User: What chemical problem does this site on a DUF1905 domain-containing protein from Actinomycetes pose for a nanobody?

Target: MDVDFEARLRLWDARKHDSWTFVDLPTDLADEIADAAEGVSRGFGSVRVEATIGTTTWRTSIFPGAETYVLPIKAAVRRRESVEAGDVARVRLRLVDVDGPA

Starting nanobody: EVQLVESGGGLVQAGGSLRLSCAASGFTFSDIDYYWYRQAPGKEREWVAAIYEDGFTFYADSVKGRFTISRDNSKNTVYLQMNSLKPEDTAVYYCNVEDFTSSGISEDYWGQGTQVTVSS

Here is the predicted structure of the unmutated complex.
């Protein structure tokens, strides 16, 4: 499953100096992702994704937030793509199977 | 070459505590995010906790308030302090690192896992 959307980068907690930066997924996409990630429905941990902003792709997870999934945007990505909280970025997510020891 | 070595697992009674460690080596980057996952027999692997390079943490609802993830960058080590353990926490716990590259290709790195068994 591969989704593409625009989202505004936001501080996790605007009251903290070093608050983390993230984007919220559109709620309709969050519902589609939850269904695809479970295969059975209602599973509610993080979802493993390959995320792309600009030319930078990284593997990470989206996490359940208050109303929708949140995608943290790590500092290395923000530095490489020169984005910061307040900016709008085009985000592409591809759901990946969780790999690891069998 | 990247290596992840988990330790600290074992057998503990319900209500007890364990501290897991994951020693990472072979990285050339300072921008490392750590994850803990677990897998119980016959179940899918599930995410437990994450800690990002700048210190922010996220937890699965099932462990929030009981587990604490932390990191020591001087030792390239991530920890999982597990308190108030329940039989439902019984699983193999895996340390995971996402390697970030500028080419858009990333590699998953996983440890061998450490068994945690919580008896009632």
């Amino acid at each position: 499953m591969d989704v593409d959307f625009e989202a505004r980068l936001r501080l996790w907690d605007a009251r903290k100096h070093d608050s983390w930066t993230f984007v919220d997924l559109p709620t309709d996409l969050a519902d589609e992702i939850a269904d695809a990630a479970e295969g059975v429905s209602r599973g509610f941990g993080s979802v493993r994704v390959e995320a792309t902003i600009g030319t930078t792709t990284w593997r990470t997870s989206i996490f359940p937030g208050a109303e929708t999934y949140v995608l943290p945007i790590k500092a290395a990505v923000r530095r490489r793509e020169s984005v910061e909280a307040g900016d709008v970025a085009r985000v592409r997510l591809r759901l990946v199977d969780v790999d690891g020891p069998a | 070459e990247v290596q992840l070595v988990e330790s600290g697992g074992g057998l503990v009674q319900a209500g007890g505590s364990l501290r897991l460690s994951c020693a990472a080596s072979g990285f050339t980057f300072s921008d490392i995010d750590y994850y803990w996952y677990r897998q119980a027999p016959g179940k899918e692997r599930e995410w437990v906790a994450a800690i990002y390079e700048d210190g922010f943490t996220f937890y699965a609802d099932s462990v929030k308030g009981r587990f604490t993830i932390s990191r020591d960058n001087s030792k390239n080590t991530v920890y999982l302090q597990m308190n108030s353990l329940k039989p439902e926490d019984t699983a193999v716990y895996y340390c995971n690192v996402e390697d970030f590259t500028s080419s858009g290709i990333s590699e998953d790195y996983w440890g061998q896992g450490t068994q945690v068994t919580v008896s009632s």

Reply: The site mixes aromatic side chains, such as the target's W20, W58 and F63, with basic ones, such as R48, R59 and K74. A binder has to cover greasy surface while accommodating charges that are costly to take out of water. All structures and binding effects here are computed predictions, not laboratory measurements. Numbering runs sequentially along each chain, without an antibody scheme, and every replacement is in the binder.

User: In the first trial, does N96D in CDR3 weaken or strengthen the association?

Reply: It is predicted to do neither, so the starting design stays. N96 only grazes the target's R48, whereas aspartate forms a salt bridge with it. However, the pose shifts and the binder's framework residues R45 and Y94 lose contacts, which may cancel the gain.

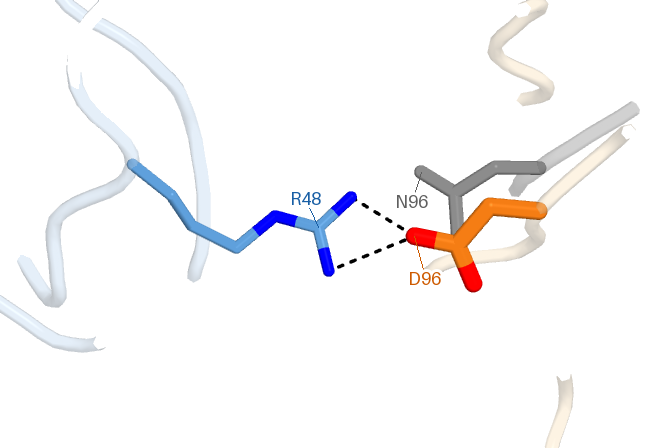
N96D beside the target's R48, with the old side chain gray, the new one orange and target residues blue. Each close-up shows one of several predicted models, with close polar atoms joined by dashes; the description keeps to bonds found in a majority of the models.

User: Explain briefly how Y35R in CDR1 changes binding.

Reply: It erodes predicted binding and is dropped. Tyrosine hydrogen-bonds to the target's T60. The arginine variant has no reliable pose, so its contacts cannot explain the loss, though a positive charge may be unwelcome on this basic surface.

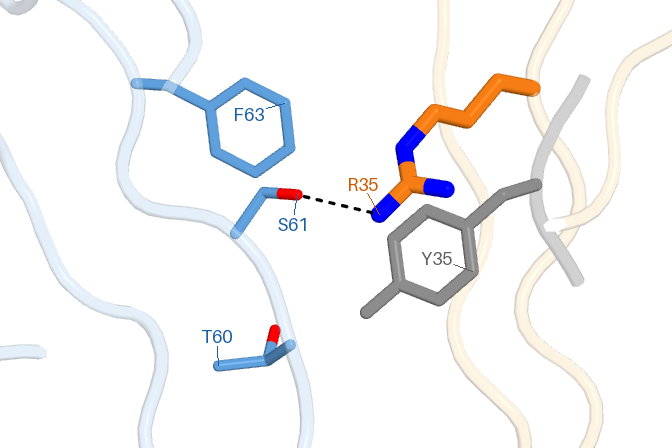
Y35R with the target's T60, S61 and F63.

User: Is D54K in CDR2 favourable or unfavourable?

Reply: Favourable in the prediction, and it joins the best design so far. Aspartate merely brushes the target's W20, while lysine lies against the target's D18 and forms a salt bridge, so complementary charge probably helps. The binder's N96 and S106 also gain hydrogen bonds, to the target's R48 and R59 backbone respectively.

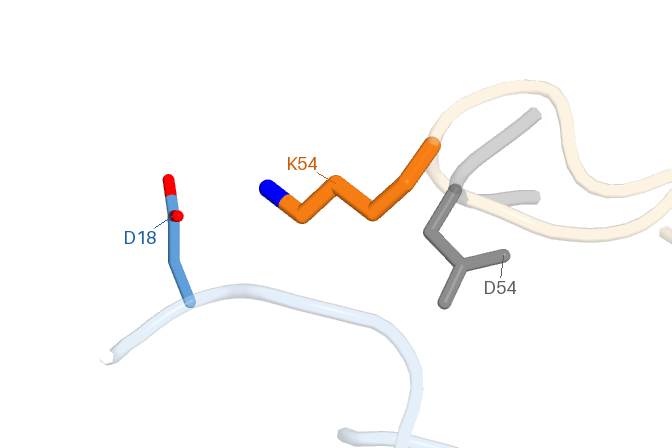
D54K near the target's D18, with the old binder laid onto the new pose.

User: After S106N in CDR3, does binding go down?

Reply: No, it is expected to stay level, and serine is kept. Serine touches the target's W58 and hydrogen-bonds to the R59 backbone; asparagine hardly reaches R59. A new hydrogen bond from the binder's E98 to the target's T60 backbone may compensate.

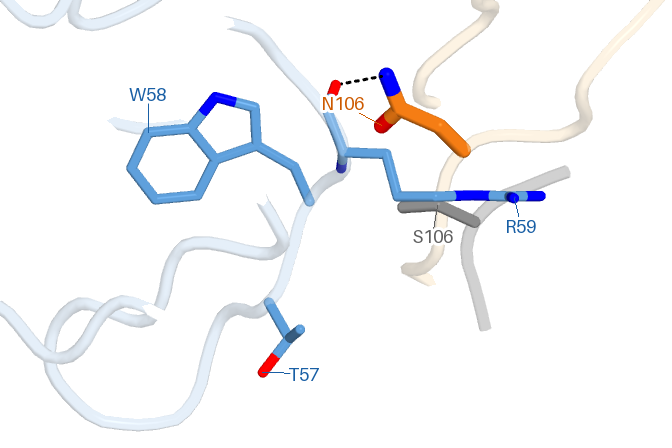
S106N with the target's T57, W58 and R59.

User: Does the F56L variant, altered in CDR2, bind less or more avidly than the best design so far?

Reply: Much more avidly, by prediction, so it is carried forward. Phenylalanine rests against the target's W12 and W20, and leucine against W20 and F22. The binder's F58 now also reaches the target's F22, its E53 backbone hydrogen-bonds to the target's W20, and its D31 pairs with the target's K74. The compact, branched side chain seems to let the loop settle better among the aromatics.

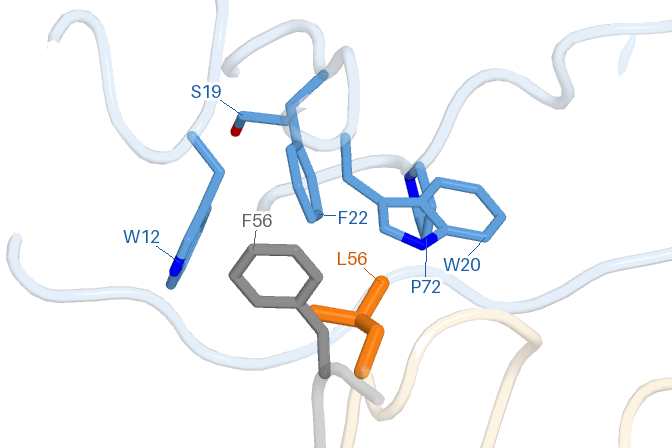
F56L with the target's W12, W20 and F22.

User: How would Y52E in CDR2 change the interaction?

Reply: It would greatly weaken it in the model, so tyrosine stays. Its ring meets the target's W20, F63 and P72, and it hydrogen-bonds to T60. Glutamate keeps only the W20 contact, and probably offers too little nonpolar surface for this patch.

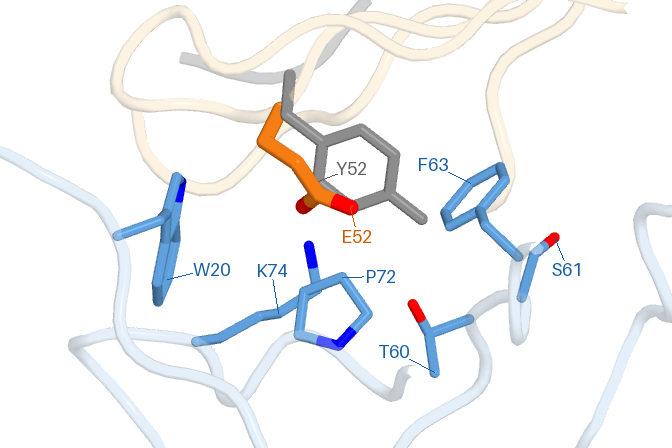
Y52E with the target's W20, T60, F63 and P72.

User: Does Y35L weaken or strengthen the association?

Reply: It is predicted to weaken it sharply, and is discarded. In the best design so far, Y35 lies against the target's R48, S61 and F63 and hydrogen-bonds to S61. Leucine scarcely reaches these residues and has no hydroxyl, so hydrophobicity alone appears insufficient.

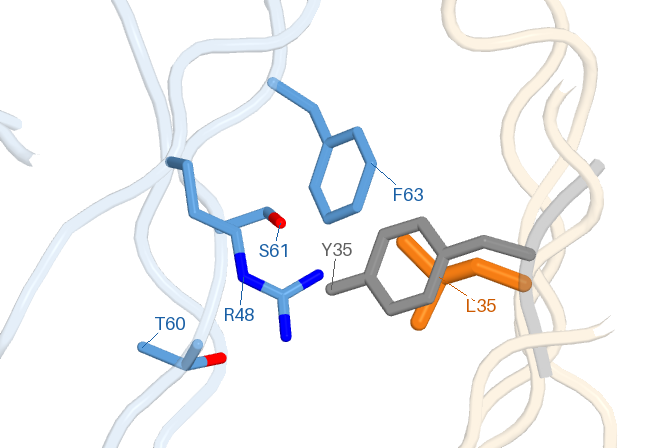
Y35L with the target's R48, S61 and F63.

User: What does F100L in CDR3 do to binding?

Reply: It severely erodes computed binding, so phenylalanine remains. The ring spans the target's W58 and K74 and the helical residues A76, V77 and R80. Leucine reaches only A76 and V77, suggesting that this spot needs a broader side chain to fill it.

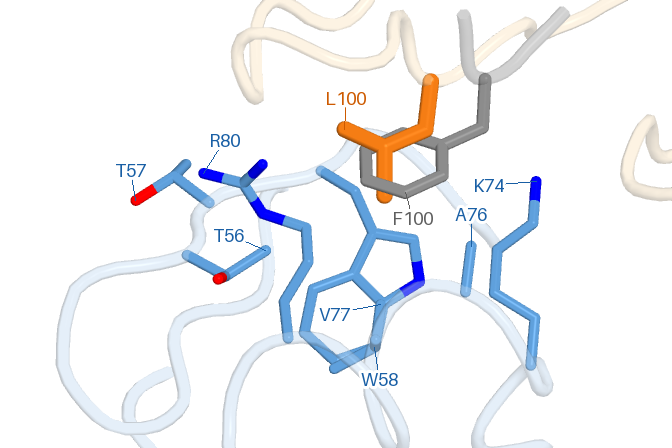
F100L with the target's W58, K74, A76, V77 and R80.

User: State whether N96W is favourable or unfavourable.

Reply: Strongly unfavourable, as modelled, and it is not kept. Asparagine hydrogen-bonds to the target's R48. With tryptophan no dependable pose emerges, so crowding by the large ring is only a guess.

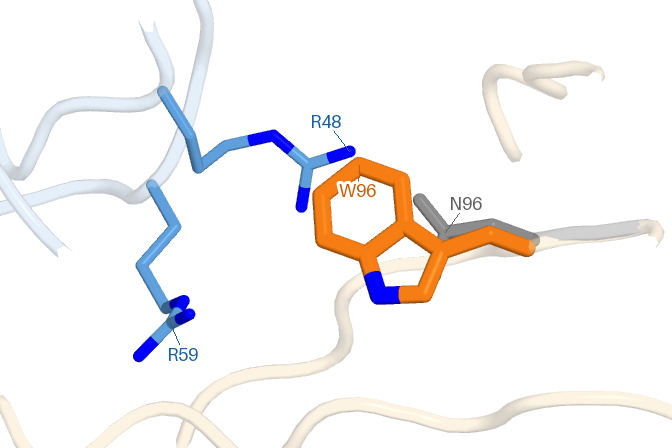
N96W near the target's R48 and R59, with the variant laid onto the earlier design's pose.

User: Does binding go down after S103R in CDR3?

Reply: No, predicted binding stays level, and serine stays too. Both side chains only skim the target's R80, so this position probably sits too far out to matter much.

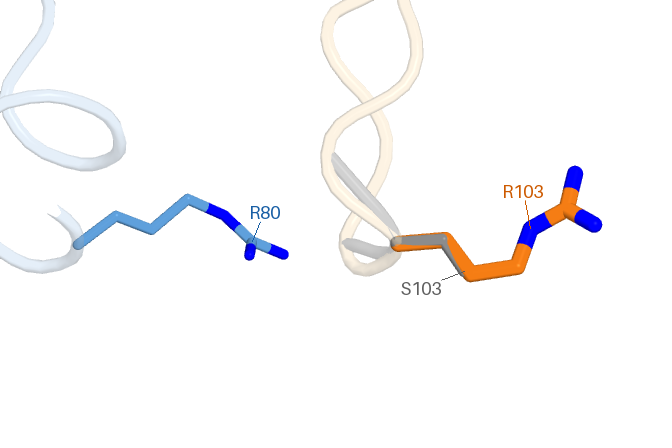
S103R beside the target's R80.

User: Does the L56H variant bind less or more avidly than the best design so far?

Reply: Less avidly, the prediction says, so leucine is retained. Histidine trades leucine's contact with the target's F22 for W12, much as phenylalanine does, while keeping W20. The binder's Y52 and E53 lose their hold on the target's W20, so a flat, polar ring seems to seat the loop less well.

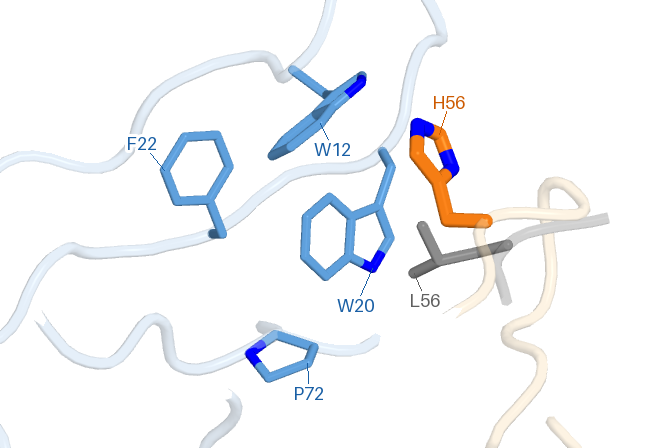
L56H with the target's W12, W20 and F22.

User: How would Y35G change the interaction?

Reply: It would be expected to weaken it greatly, and is set aside. Glycine makes no lasting contact where tyrosine meets the target's R48, S61 and F63. The binder's L56 and F58 also leave the target's F22, hinting that Y35 helps position CDR2.

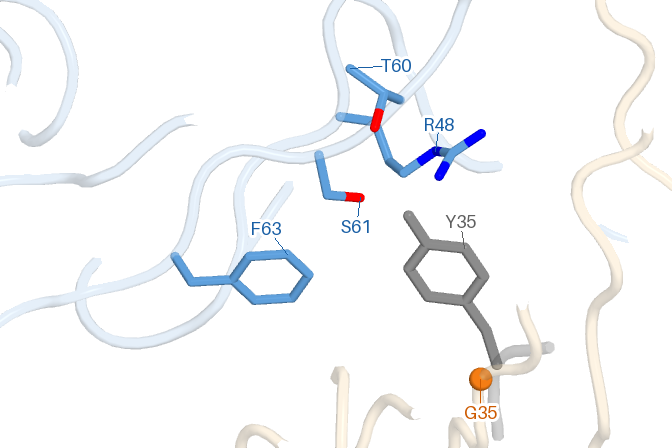
Y35G with the target's R48, S61 and F63.

User: Does A50V in CDR2 weaken or strengthen the association?

Reply: It weakens the predicted association substantially, so alanine stays. Both side chains touch the target's F63, and that contact alone does not explain the loss. Valine's extra bulk may displace the loop, since the binder's E53 loses its backbone hydrogen bond to the target's W20.

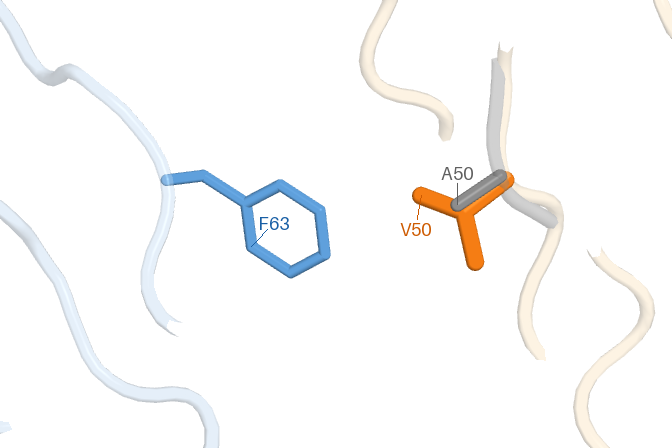
A50V against the target's F63.

User: Explain briefly how Y35Q changes binding.

Reply: It erodes modelled binding heavily and is not adopted. Glutamine preserves tyrosine's hydrogen bond to the target's S61 but loses the packing against R48, S61 and F63. Taken with arginine, leucine and glycine, this suggests that the position needs the ring, possibly together with its hydroxyl.

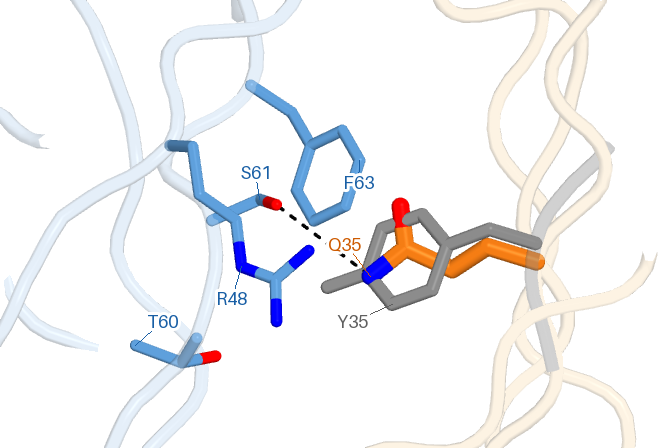
Y35Q with the target's R48, S61 and F63.

User: Is N96G favourable or unfavourable?

Reply: Very unfavourable in the prediction, so asparagine remains. Glycine gives up the hydrogen bond to the target's R48, and the binder's Y35 loses its contact with R48 and its hydrogen bond to the target's S61. Since aspartate is tolerated in the starting design and tryptophan fares poorly, a small polar partner for R48 seems to fit best.

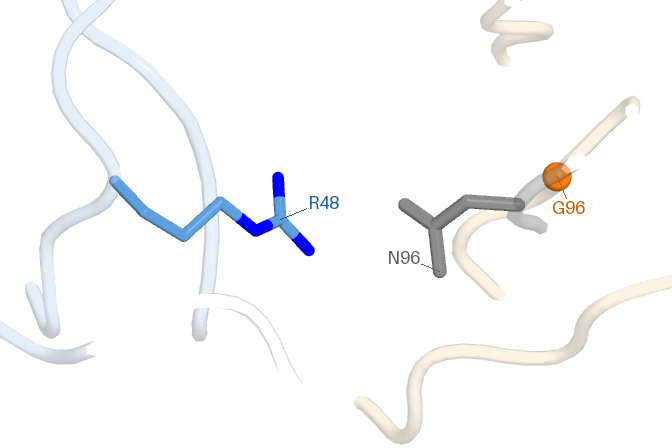
N96G beside the target's R48.

User: After E98L in CDR3, does binding go down?

Reply: No, it is predicted to go up, and the replacement joins the best design so far. Glutamate forms salt bridges with the target's R48 and R59. Leucine instead nestles against those two residues and T60, while the binder's D108 takes up a salt bridge with R59. Arginine has a nonpolar stem, and covering it may be worth more than holding a carboxylate away from water.

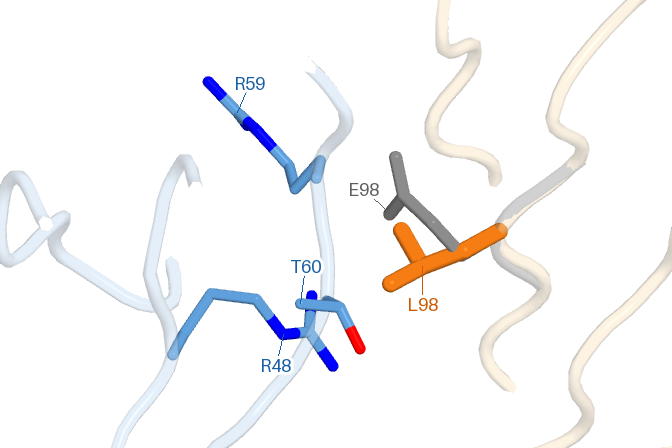
E98L with the target's R48, R59 and T60.

User: Does the L56R variant bind less or more avidly than the best design so far?

Reply: Less avidly, as computed, so leucine stays. Like phenylalanine and histidine, arginine meets the target's W12 and W20, whereas leucine meets W20 and F22. The binder's E53 gains a salt bridge with the target's R78, but that apparently cannot offset the lost contacts with F22 and those of neighbouring binder residues with W20.

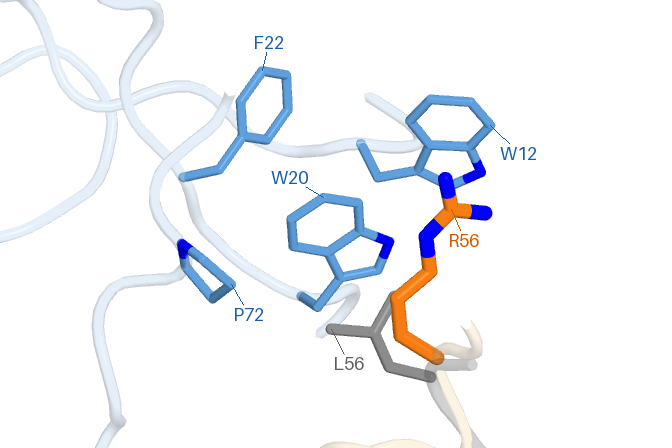
L56R with the target's W12, W20 and F22.

User: How would F58S in CDR2 change the interaction?

Reply: It would weaken it markedly in the model, and is dropped. Phenylalanine touches the target's F22 and F63, and serine only F63. The binder's Y35, W47 and A50 all lose the target's F63 as well, so the ring probably holds a whole hydrophobic cluster together.

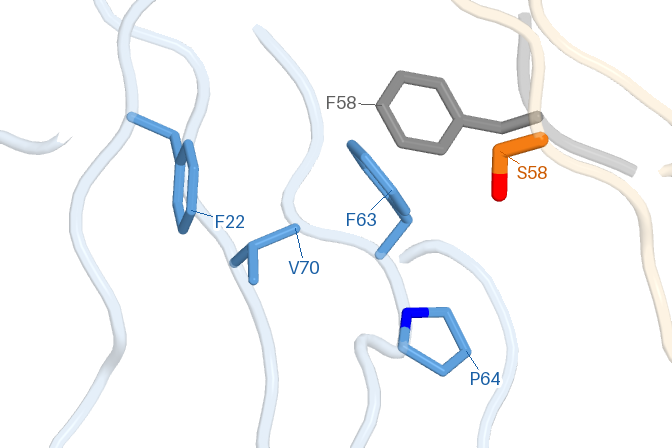
F58S with the target's F22 and F63.

User: Does F58Y weaken or strengthen the association?

Reply: It is predicted to weaken it greatly, so phenylalanine is kept. The variant yields no trustworthy pose, leaving the cause uncertain. The added hydroxyl may lack room or a polar partner where the ring meets the target's F22 and F63.

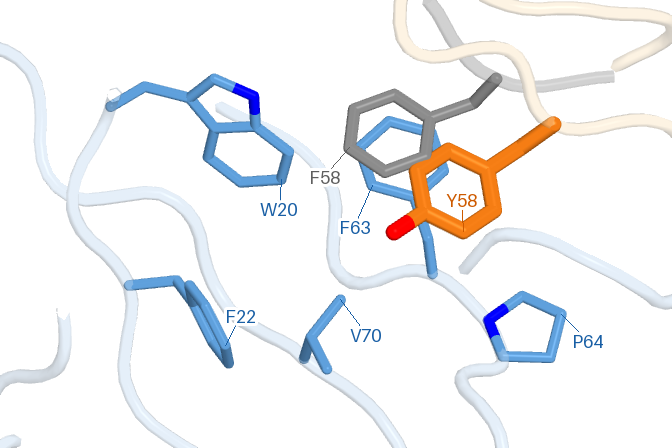
F58Y with the target's W20, F22 and F63.

User: Which design is best overall?

Reply: The one carrying D54K, F56L and E98L. It has a confidently modelled interface and is predicted to bind far better than the starting nanobody.

Final nanobody: EVQLVESGGGLVQAGGSLRLSCAASGFTFSDIDYYWYRQAPGKEREWVAAIYEKGLTFYADSVKGRFTISRDNSKNTVYLQMNSLKPEDTAVYYCNVLDFTSSGISEDYWGQGTQVTVSS

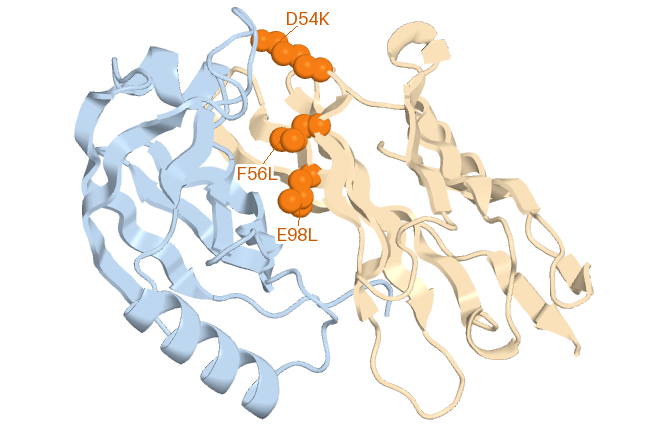
The whole final complex, with the target pale blue, the binder pale orange and the side chains that differ from the start as orange spheres.

User: What does this target want from a binder?

Reply: The predictions favor closely fitted nonpolar contact around the target's W20, F22 and F63. On the binder, that means tyrosine at 35 and 52, each supplying a ring and a hydrogen bond, phenylalanine at 58, a small alanine at 50 and a branched leucine at 56. The binder's F100 supplies another broad ring, between the target's W58 and its helix.

Around the target's R48 and R59, the predictions favor a mixture: a small polar residue at binder position 96 and leucine at 98, with the binder's D108 providing the opposite charge. Lysine is preferred over aspartate at binder position 54, although its salt bridge to the target's D18 is absent from the final model. Binder positions 103 and 106 tolerate the replacements tried.

The predictions argue against removing the binder's rings at 35, 52, 58 and 100, adding bulk at 50 or a hydroxyl at 58, placing a ring or a positive charge at 56, and using glycine or tryptophan at 96. They also caution against assuming that another salt bridge will help, since on this surface shape often seems to count for more.